The target is a tyrosyl-tRNA synthetase from Mycobacteriales, possibly a single domain of this enzyme, which attaches tyrosine to its tRNA. The site consists mainly of helices and adjoining loops, mixing small, nonpolar side chains with charged ones.

Target sequence: MRETTVAELKPGSPDGIVDLLVASGLSASKGAARRTIHEGGVSVNNIRVDNEEWVPQSSDFLHGRWLVLRRGKRSIAGVERIG

The starting binder is an antibody Fv: VH: QVQLQESGAELVRPGASVKLSCKASGYTSTSYFMNWVKQRPGQGLEWIGNIYVKNDRINYNQKFKDKATLTVDKSSNTAYIQLSSPTSEDSAVYYCTRFDDDLQYWGQGTTLTVSA VL: DIQLTQSPALMSASPGEKVTMTCSASSSVFDIYWYQQKPRSSPKPWIYLTSNLVSGVPARFSGSGSGTSYSLTISSMEAEDAATYYCQQETTFPLTFGGGTKLELK

In silico complex, binder last:
Amino acid sequence: MRETTVAELKPGSPDGIVDLLVASGLSASKGAARRTIHEGGVSVNNIRVDNEEWVPQSSDFLHGRWLVLRRGKRSIAGVERIG
Amino acid sequence: QVQLQESGAELVRPGASVKLSCKASGYTSTSYFMNWVKQRPGQGLEWIGNIYVKNDRINYNQKFKDKATLTVDKSSNTAYIQLSSPTSEDSAVYYCTRFDDDLQYWGQGTTLTVSA
Amino acid sequence: DIQLTQSPALMSASPGEKVTMTCSASSSVFDIYWYQQKPRSSPKPWIYLTSNLVSGVPARFSGSGSGTSYSLTISSMEAEDAATYYCQQETTFPLTFGGGTKLELK
């Protein structure tokens, strides 16, 4: 199982799910990220995300710090809220 | 208008490290990849790797992992590729390019010649 | 790694002929991108997301396909279409290009 640390998410700045997928290395491109979302292959904290416009809120972060991204069955990354 | 301006042609001796640059203009966001692509004379296109400018995450083609080092200077919007221990196999045109959504921009290429 | 195999490697066509070239992927991809390259020039984006023409590309060009099988078609060859065409995938790392199809004017 692999996890990736991602740079900070600024308050008010939209780092949406597409951006998070490519910034974490789970998706090779934004196009691939969008297609995987539409095919139902993306979840955050074990909850499927099927809207490519989804943006994490403060309450989505585990322990105020982490999102767990999944792409398909075997690809996983951690996104850290730094700061 | 997005433009990618690459550094000029380089002639280097084998083993003399070389660093090529690609300055991006017209961008207002860091949410994009800068890619590097190699083309040897008479051959096709090879993807070397990319860097996601927002978080400096680098994705290398494993073939180039020990040859190329990708960096970006956000303050100048300039991406770099450094080639270690160049040999004649590294003589090629190097393109920087943005493959991001529907926005596809290519630099004009930098010719690198590694002499004897 | 997803291998892209372009066929044929070399072809020629007379003005007015229909041209079709293929790009086969070793496993399924979401989309294929096409580039046109002429001697001593950088590759030019030509078709994106399988079937969308880049602005300025003549309407005689089209792209199609899905899964592992994709094609670029020129409905009626023009002299200016002589070039090498590359396909490319961005579905998985590493990003890969096909080996190219060189199209010559007969």
């Amino acid at each position: 199982m692999r996890e990736t640390t991602v740079a900070e998410l600024k308050p008010g700045s939209p780092d949406g799910i597409v951006d998070l997928l490519v910034a974490s290395g789970l998706s090779a491109s934004k196009g691939a990220a969008r297609r995987t979302i539409h095919e139902g292959g993306v979840s955050v904290n074990n909850i499927r995300v099927d809207n490519e416009e989804w943006v994490p809120q403060s309450s989505d972060f585990l322990h105020g710090r982490w999102l767990v991204l999944r792409r398909g069955k075997r690809s996983i990354a951690g996104v850290e809220r730094i700061g | 208008q997005v433009q990618l301006q690459e550094s000029g042609a380089e002639l280097v001796r084998p083993g003399a490290s070389v660093k090529l640059s690609c300055k991006a203009s017209g961008y207002t966001s860091t949410s994009y990849f800068m890619n590097w692509v190699k083309q040897r004379p008479g051959q096709g296109l090879e993807w070397i790797g990319n860097i996601y400018v927002k978080n400096d995450r680098i994705n290398y083609n494993q073939k180039f992992k020990d040859k190329a080092t990708l960096t970006v200077d956000k303050s100048s919007n300039t991406a770099y590729i450094q080639l270690s221990s160049p040999t004649s196999e590294d003589s090629a045109v190097y393109y920087c390019t943005r493959f991001d959504d529907d926005l596809q921009y290519w630099g004009q290429g930098t010719t690198l010649t590694v002499s004897a | 790694d997803i291998q892209l195999t372009q066929s044929p490697a070399l072809m020629s066509a007379s003005p007015g002929e229909k041209v079709t070239m293929t790009c086969s992927a070793s496993s399924s991809v979401f989309d294929i991108y096409w580039y046109q390259q002429k001697p001593r020039s950088s590759p030019k984006p030509w078709i994106y997301l399988t079937s969308n023409l880049v602005s300025g590309v003549p309407a005689r060009f089209s792209g199609s396909g899905s899964g592992t099988s994709y094609s670029l078609t020129i409905s009626s060859m023009e002299a200016e279409d002589a070039a090498t065409y590359y396909c490319q995938q961005e579905t998985t790392f590493p990003l890969t290009f096909g080996g190219g199809t060189k199209l010559e004017l007969k």

Binder residues are marked VH or VL and numbered sequentially along each chain; unmarked residues belong to the target. All structures and binding outcomes here are computer predictions, not measurements. Each variant is made from and compared with the parent sequence, the best design so far.

## Variant 1: VL 30

VL Phe30, in CDR-L1, rests against Ala32, Arg35 and Glu39, and its backbone hydrogen-bonds to Arg35. What happens on mutating VL phenylalanine 30 to isoleucine?

Prediction: The effect is strongly negative. No reliable binding pose emerges. A branched side chain may cover this helix less well than a flat ring.

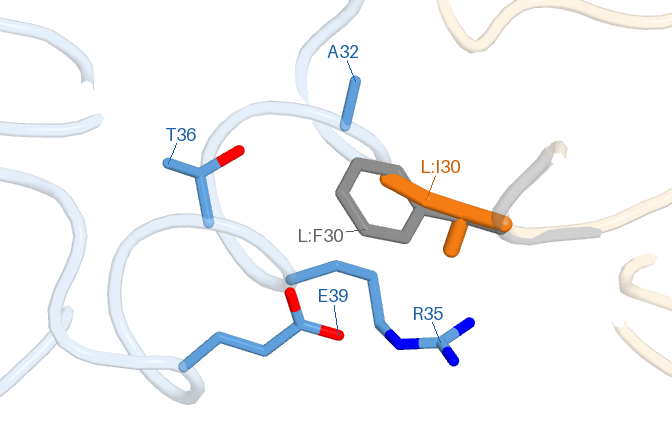
VL Phe30 (gray) and its isoleucine replacement (orange), overlaid on the parent pose beside target Ala32, Arg35 and Glu39 (blue). Only one of the repeated predictions is pictured each time, with dashes for its possible hydrogen bonds; only those that persist from model to model count as bonds in the text.

## Variant 2: VH 54 and 55, VL 30

In CDR-H2, VH Lys54 forms salt bridges with Asp15 and Asp19, and VH Asn55 hydrogen-bonds to the Ala23 backbone. What if VH lysine 54 to arginine and VH asparagine 55 to isoleucine accompany VL phenylalanine 30 to tryptophan, beside Arg35?

Prediction: Together they have a large negative effect. VH Arg54 keeps Asp15 but trades Asp19 for the Lys10 backbone, VH Ile55 touches Ala7 and Ala23, and VL Trp30 keeps the packing without the backbone bond. VH Ser31 gains a bond to Asp15, while VH Tyr52 loses Asp19. No single mutation can be blamed.

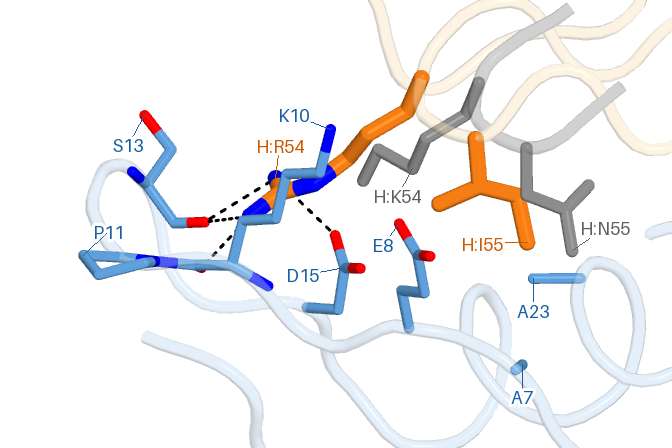
VH Arg54 and Ile55 replacing lysine and asparagine, near Lys10, Asp15 and Ala23.

## Variant 3: VL 30

How does VL phenylalanine 30 to leucine fare against the ring's partners, Ala32, Arg35 and Glu39?

Prediction: Strongly negative. Leucine retains the Ala32 and Arg35 contacts but misses Glu39, suggesting that hydrophobicity cannot substitute for phenylalanine's shape.

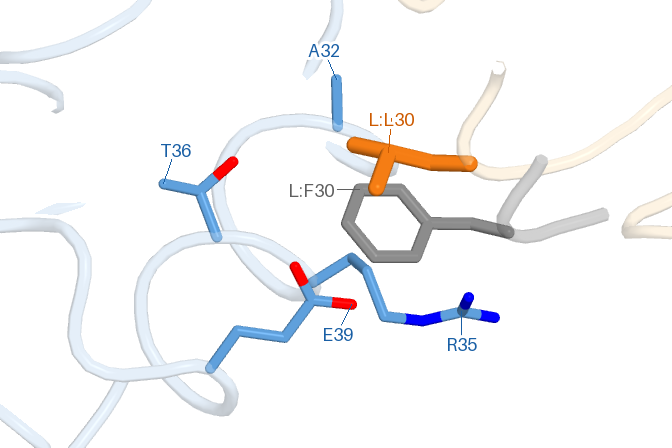
VL Leu30 replacing phenylalanine, beside Ala32, Arg35 and Glu39.

## Variant 4: VL 93

VL Phe93, in CDR-L3, lies against Ala28 in a target loop. What follows from VL phenylalanine 93 to leucine?

Prediction: A large negative effect follows. Leucine still meets Ala28, but the binder shifts, and VH Tyr52 and Lys54 lose contacts with Asp19. The ring may help orient the whole Fv.

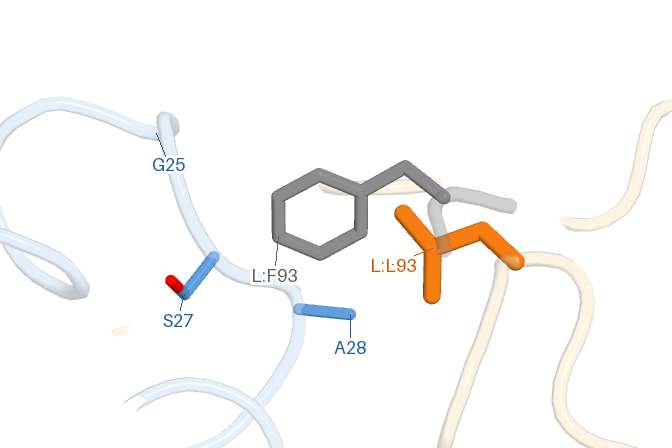
VL Leu93 replacing phenylalanine, near Gly25, Ser27 and Ala28.

## Variant 5: VL 93

And what about a larger ring against Ala28, with VL phenylalanine 93 to tryptophan?

Prediction: This too is strongly negative. Tryptophan spreads over Gly25, Ser27 and Ala28, yet the same Asp19 contacts disappear. Both smaller and larger replacements seem to disturb the fit elsewhere.

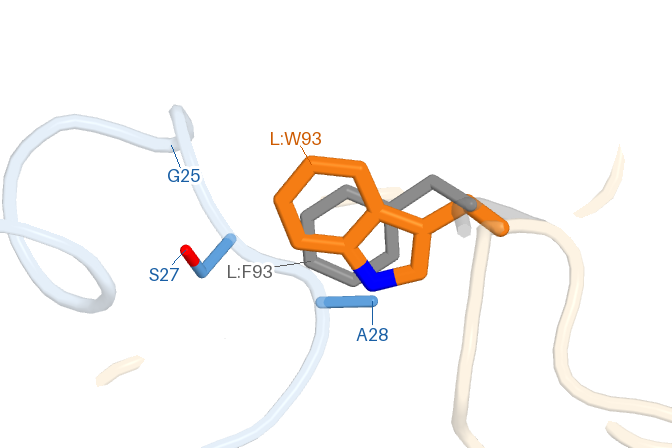
VL Trp93 replacing phenylalanine, near Gly25, Ser27 and Ala28.

## Variant 6: VH 52, VL 31 and 92

VH Tyr52 hydrogen-bonds to Asp19 and covers Val22 and Ala23, VL Asp31 pairs with Arg35, and VL Thr92 grazes Ala28. What comes of combining VH tyrosine 52 to histidine, VL aspartate 31 to tyrosine and VL threonine 92 to valine?

Prediction: The effect is heavily negative, leaving no dependable pose. Lost packing or the missing salt bridge could be responsible, but the contributions cannot be separated.

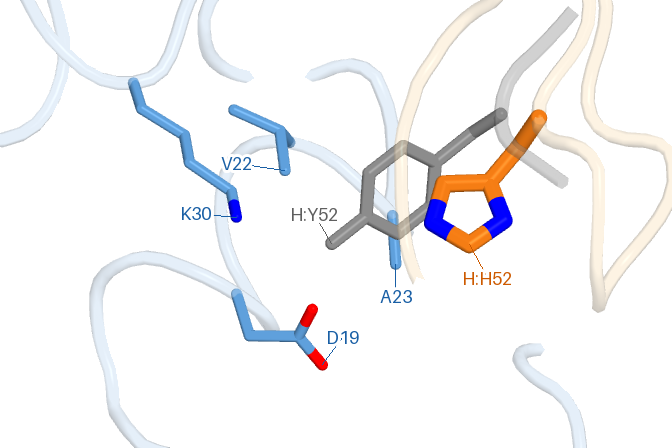
VH His52 replacing tyrosine, overlaid on the parent pose near Asp19, Val22 and Ala23.

## Variant 7: VH 31

VH Ser31, in CDR-H1, hydrogen-bonds to Lys30 through its backbone. What does VH serine 31 to asparagine do?

Prediction: Its effect is negative. Asparagine keeps that bond, adds one to Asp15 and touches Asp19, while VH Tyr52 and Lys54 lose Asp19 contacts. It may compete with its neighbors.

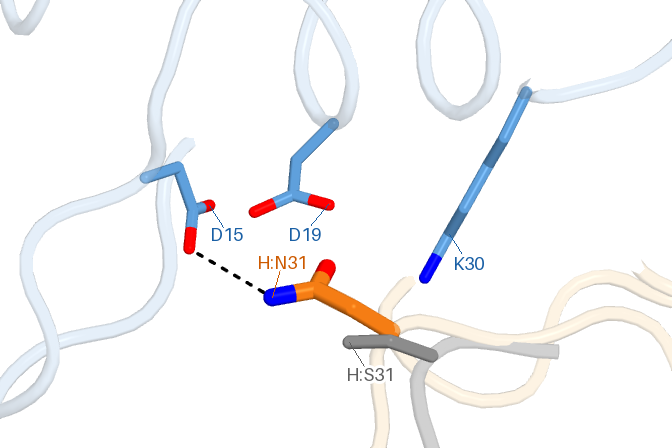
VH Asn31 replacing serine, with Asp15, Asp19 and Lys30.

## Variant 8: VL 91

VL Thr91 only brushes Ala28 and Ala32. How does VL threonine 91 to tyrosine turn out?

Prediction: It comes out negative. The ring remains marginal, VL Phe30 loses its bond to Arg35, and VH Lys54 loses packing against Asp19. The bulk probably unsettles the fit.

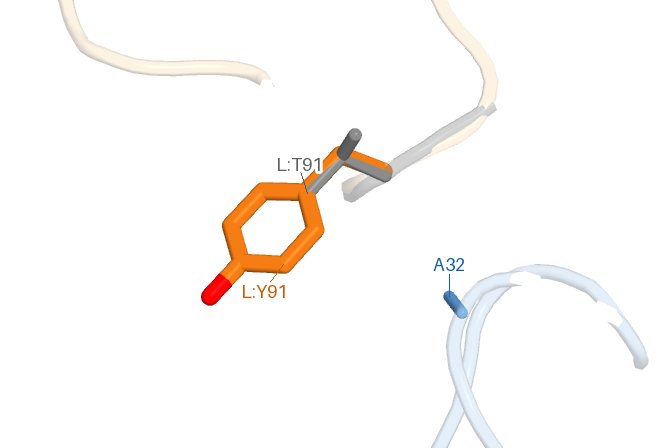
VL Tyr91 replacing threonine, near Ala32.

## Variant 9: VH 100

VH Asp100, in CDR-H3, makes only faint contact with Lys30. What results from VH aspartate 100 to alanine?

Prediction: The effect is strongly negative, and the pose becomes uncertain. So faint a contact does not explain this; aspartate may support the loop's shape or complement nearby positive charge.

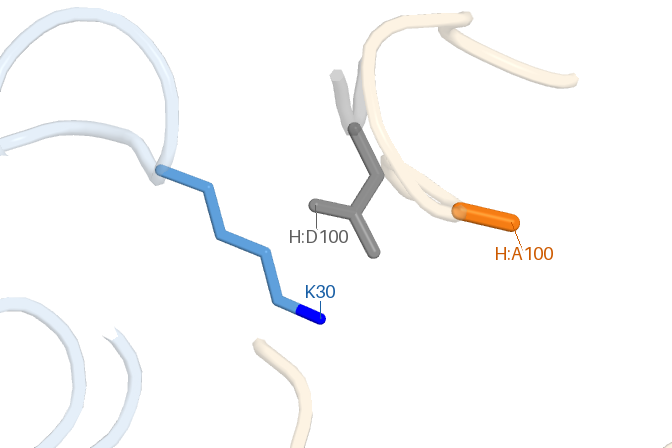
VH Ala100 replacing aspartate, near Lys30.

## Variant 10: VL 95

VL Leu95 scarcely reaches Ala28. What about VL leucine 95 to proline?

Prediction: Sharply negative, with no trustworthy pose. Proline restricts the backbone and might distort CDR-L3.

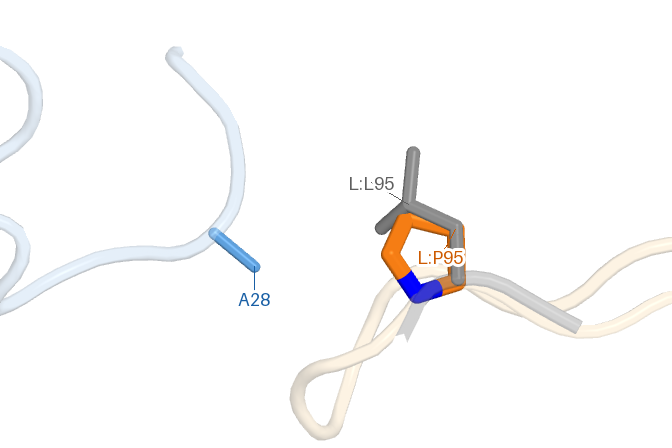
VL Pro95 replacing leucine, overlaid on the parent pose near Ala28.

## Variant 11: VH 33, 57 and 101

VH Phe33 touches Val22, VH Arg57 lies along Gly25 and bonds to the Ser24 backbone, and VH Asp101 pairs with Arg34. What happens when VH takes phenylalanine 33 to valine, arginine 57 to glutamate and aspartate 101 to glutamate?

Prediction: The combination has a large negative effect, and the binder cannot be placed reliably. Losing a ring, reversing a charge or lengthening an acid could each contribute.

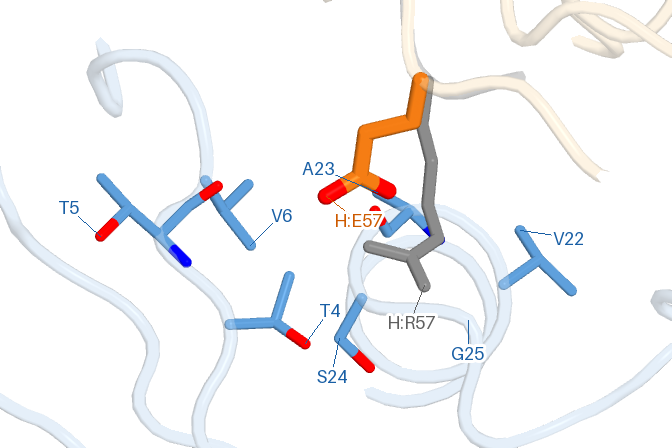
VH Glu57 replacing arginine, overlaid on the parent pose near Ser24 and Gly25.

## Variant 12: VH 99

VH Phe99, in CDR-H3, has no consistent target contact. What does VH phenylalanine 99 to glutamate do?

Prediction: The effect is positive, and the mutation joins the parent sequence. Glutamate merely grazes Ser29, which explains little. Its charge may suit a site carrying Lys30, Arg34 and Arg35.

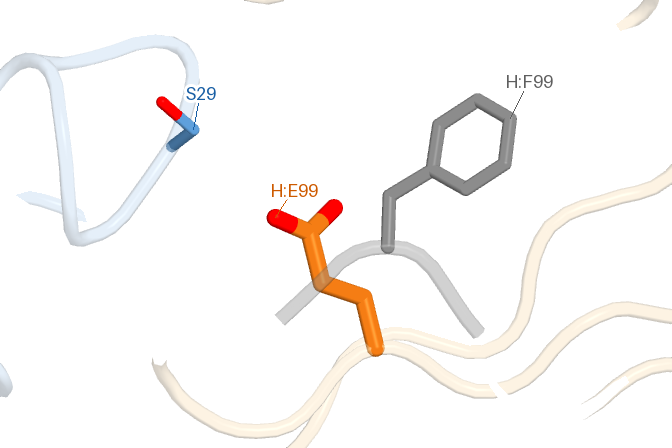
VH Glu99 replacing phenylalanine, near Ser29.

## Variant 13: VH 56 and 104, VL 90

VH Asp56 and Gln104 make no lasting target contact, while the VL Glu90 backbone bonds to Ser29. How do VH aspartate 56 to glycine, VH glutamine 104 to asparagine and VL glutamate 90 to lysine fare together?

Prediction: Their joint effect is positive, so all three carry forward. VL Lys90 keeps the bond and rests against Ser29. The new VH residues still lack steady contacts, but VH Arg57 gains a salt bridge to Glu3, perhaps freed by losing its acidic neighbor. Credit cannot be assigned individually.

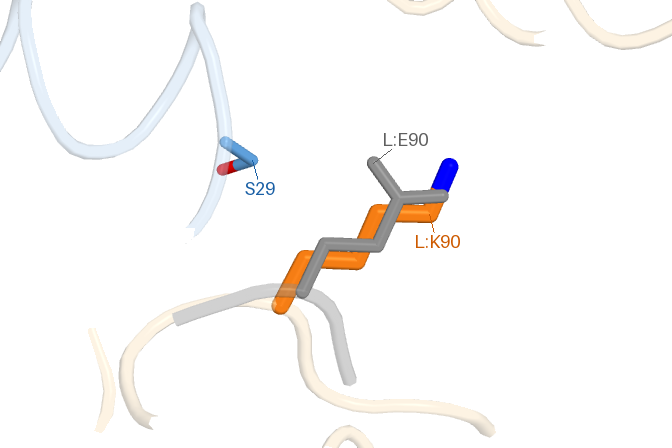
VL Lys90 replacing glutamate, beside Ser29.

## Variant 14: VH 54

VH Lys54 still forms salt bridges with Asp15 and Asp19. What follows from VH lysine 54 to proline?

Prediction: A positive effect puts proline into the parent sequence. The salt bridges vanish and VH Tyr52 loses Asp19 and Lys30, but VH Pro54 and Ser31 settle against Pro14, with the serine adding a hydrogen bond to Lys30. This packing may outweigh salt bridges, which often contribute little when exposed to water.

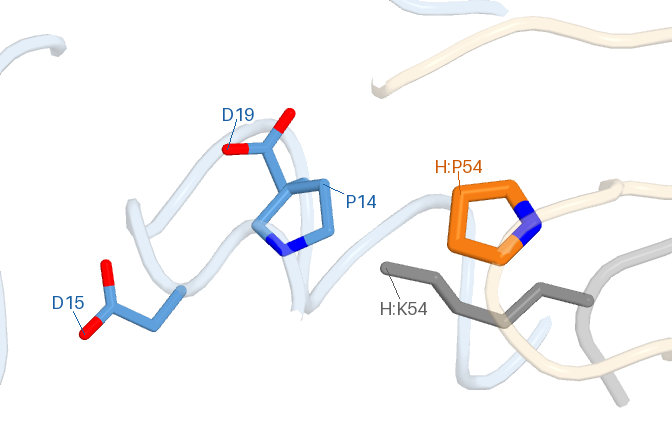
VH Pro54 replacing lysine, with Pro14, Asp15 and Asp19.

## Variant 15: VH 52

VH Tyr52 now contacts Val22 and Ala23. What is the effect of VH tyrosine 52 to leucine?

Prediction: It is negative, so tyrosine stays. Leucine touches the same residues, but hydrogen bonds are lost from VH Ser31 to Asp19 and Lys30, and from VH Asn55 to Ala23. The ring may position its neighbors.

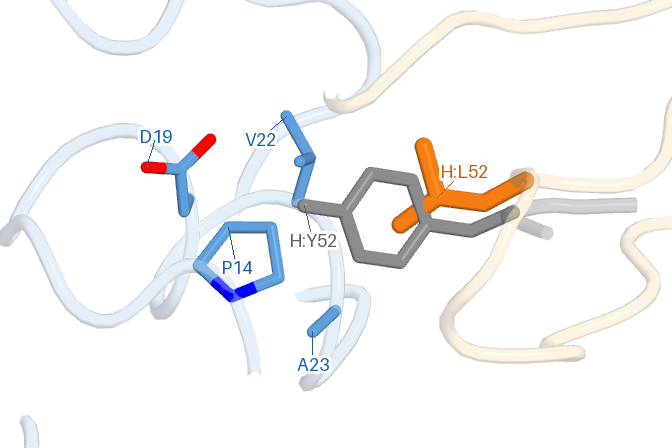
VH Leu52 replacing tyrosine, near Asp19, Val22 and Ala23.

## What this target wants

The best design is variant 14, predicted to be far better than the start. It carries VH lysine 54 to proline, aspartate 56 to glycine, phenylalanine 99 to glutamate and glutamine 104 to asparagine, plus VL glutamate 90 to lysine.

Final sequence: VH: QVQLQESGAELVRPGASVKLSCKASGYTSTSYFMNWVKQRPGQGLEWIGNIYVPNGRINYNQKFKDKATLTVDKSSNTAYIQLSSPTSEDSAVYYCTREDDDLNYWGQGTTLTVSA VL: DIQLTQSPALMSASPGEKVTMTCSASSSVFDIYWYQQKPRSSPKPWIYLTSNLVSGVPARFSGSGSGTSYSLTISSMEAEDAATYYCQQKTTFPLTFGGGTKLELK

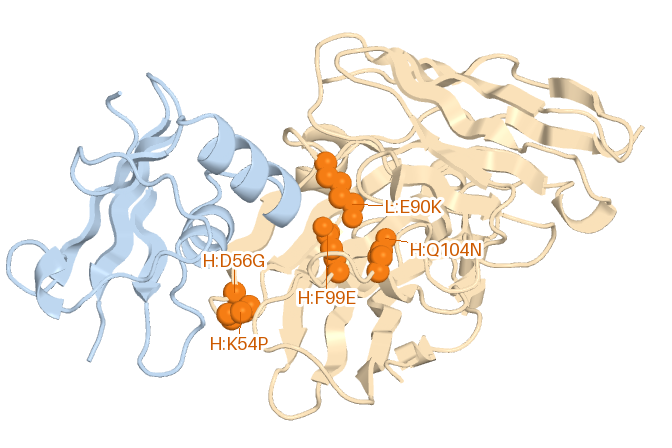
The final complex, with the target pale blue, the binder pale orange and mutated side chains as orange spheres.

The predictions favor aromatic rings over the target's small residues: VL Phe30 on Ala32 and neighboring Arg35, VL Phe93 on Gly25 and Ala28, and VH Tyr52 on Val22 and Ala23. They also favor a small serine at VH 31, proline at VH 54 against Pro14, and acids at VH 99 and 100. VL Lys90, VH Gly56 and VH Asn104 are supported only as a group.

The modelled interface also uses VH Phe33 against Val22, hydrogen bonds from VH Asn55 and Arg57 to the target backbone, and salt bridges from VH Asp101 to Arg34 and VL Asp31 to Arg35, though none of these positions is tested alone.

The predictions argue against swapping the VL 30, VL 93 or VH 52 rings for aliphatic side chains, enlarging VH 31, VL 91 or VL 93, or putting proline at VL 95. Extra local contact can come at a cost elsewhere in the interface.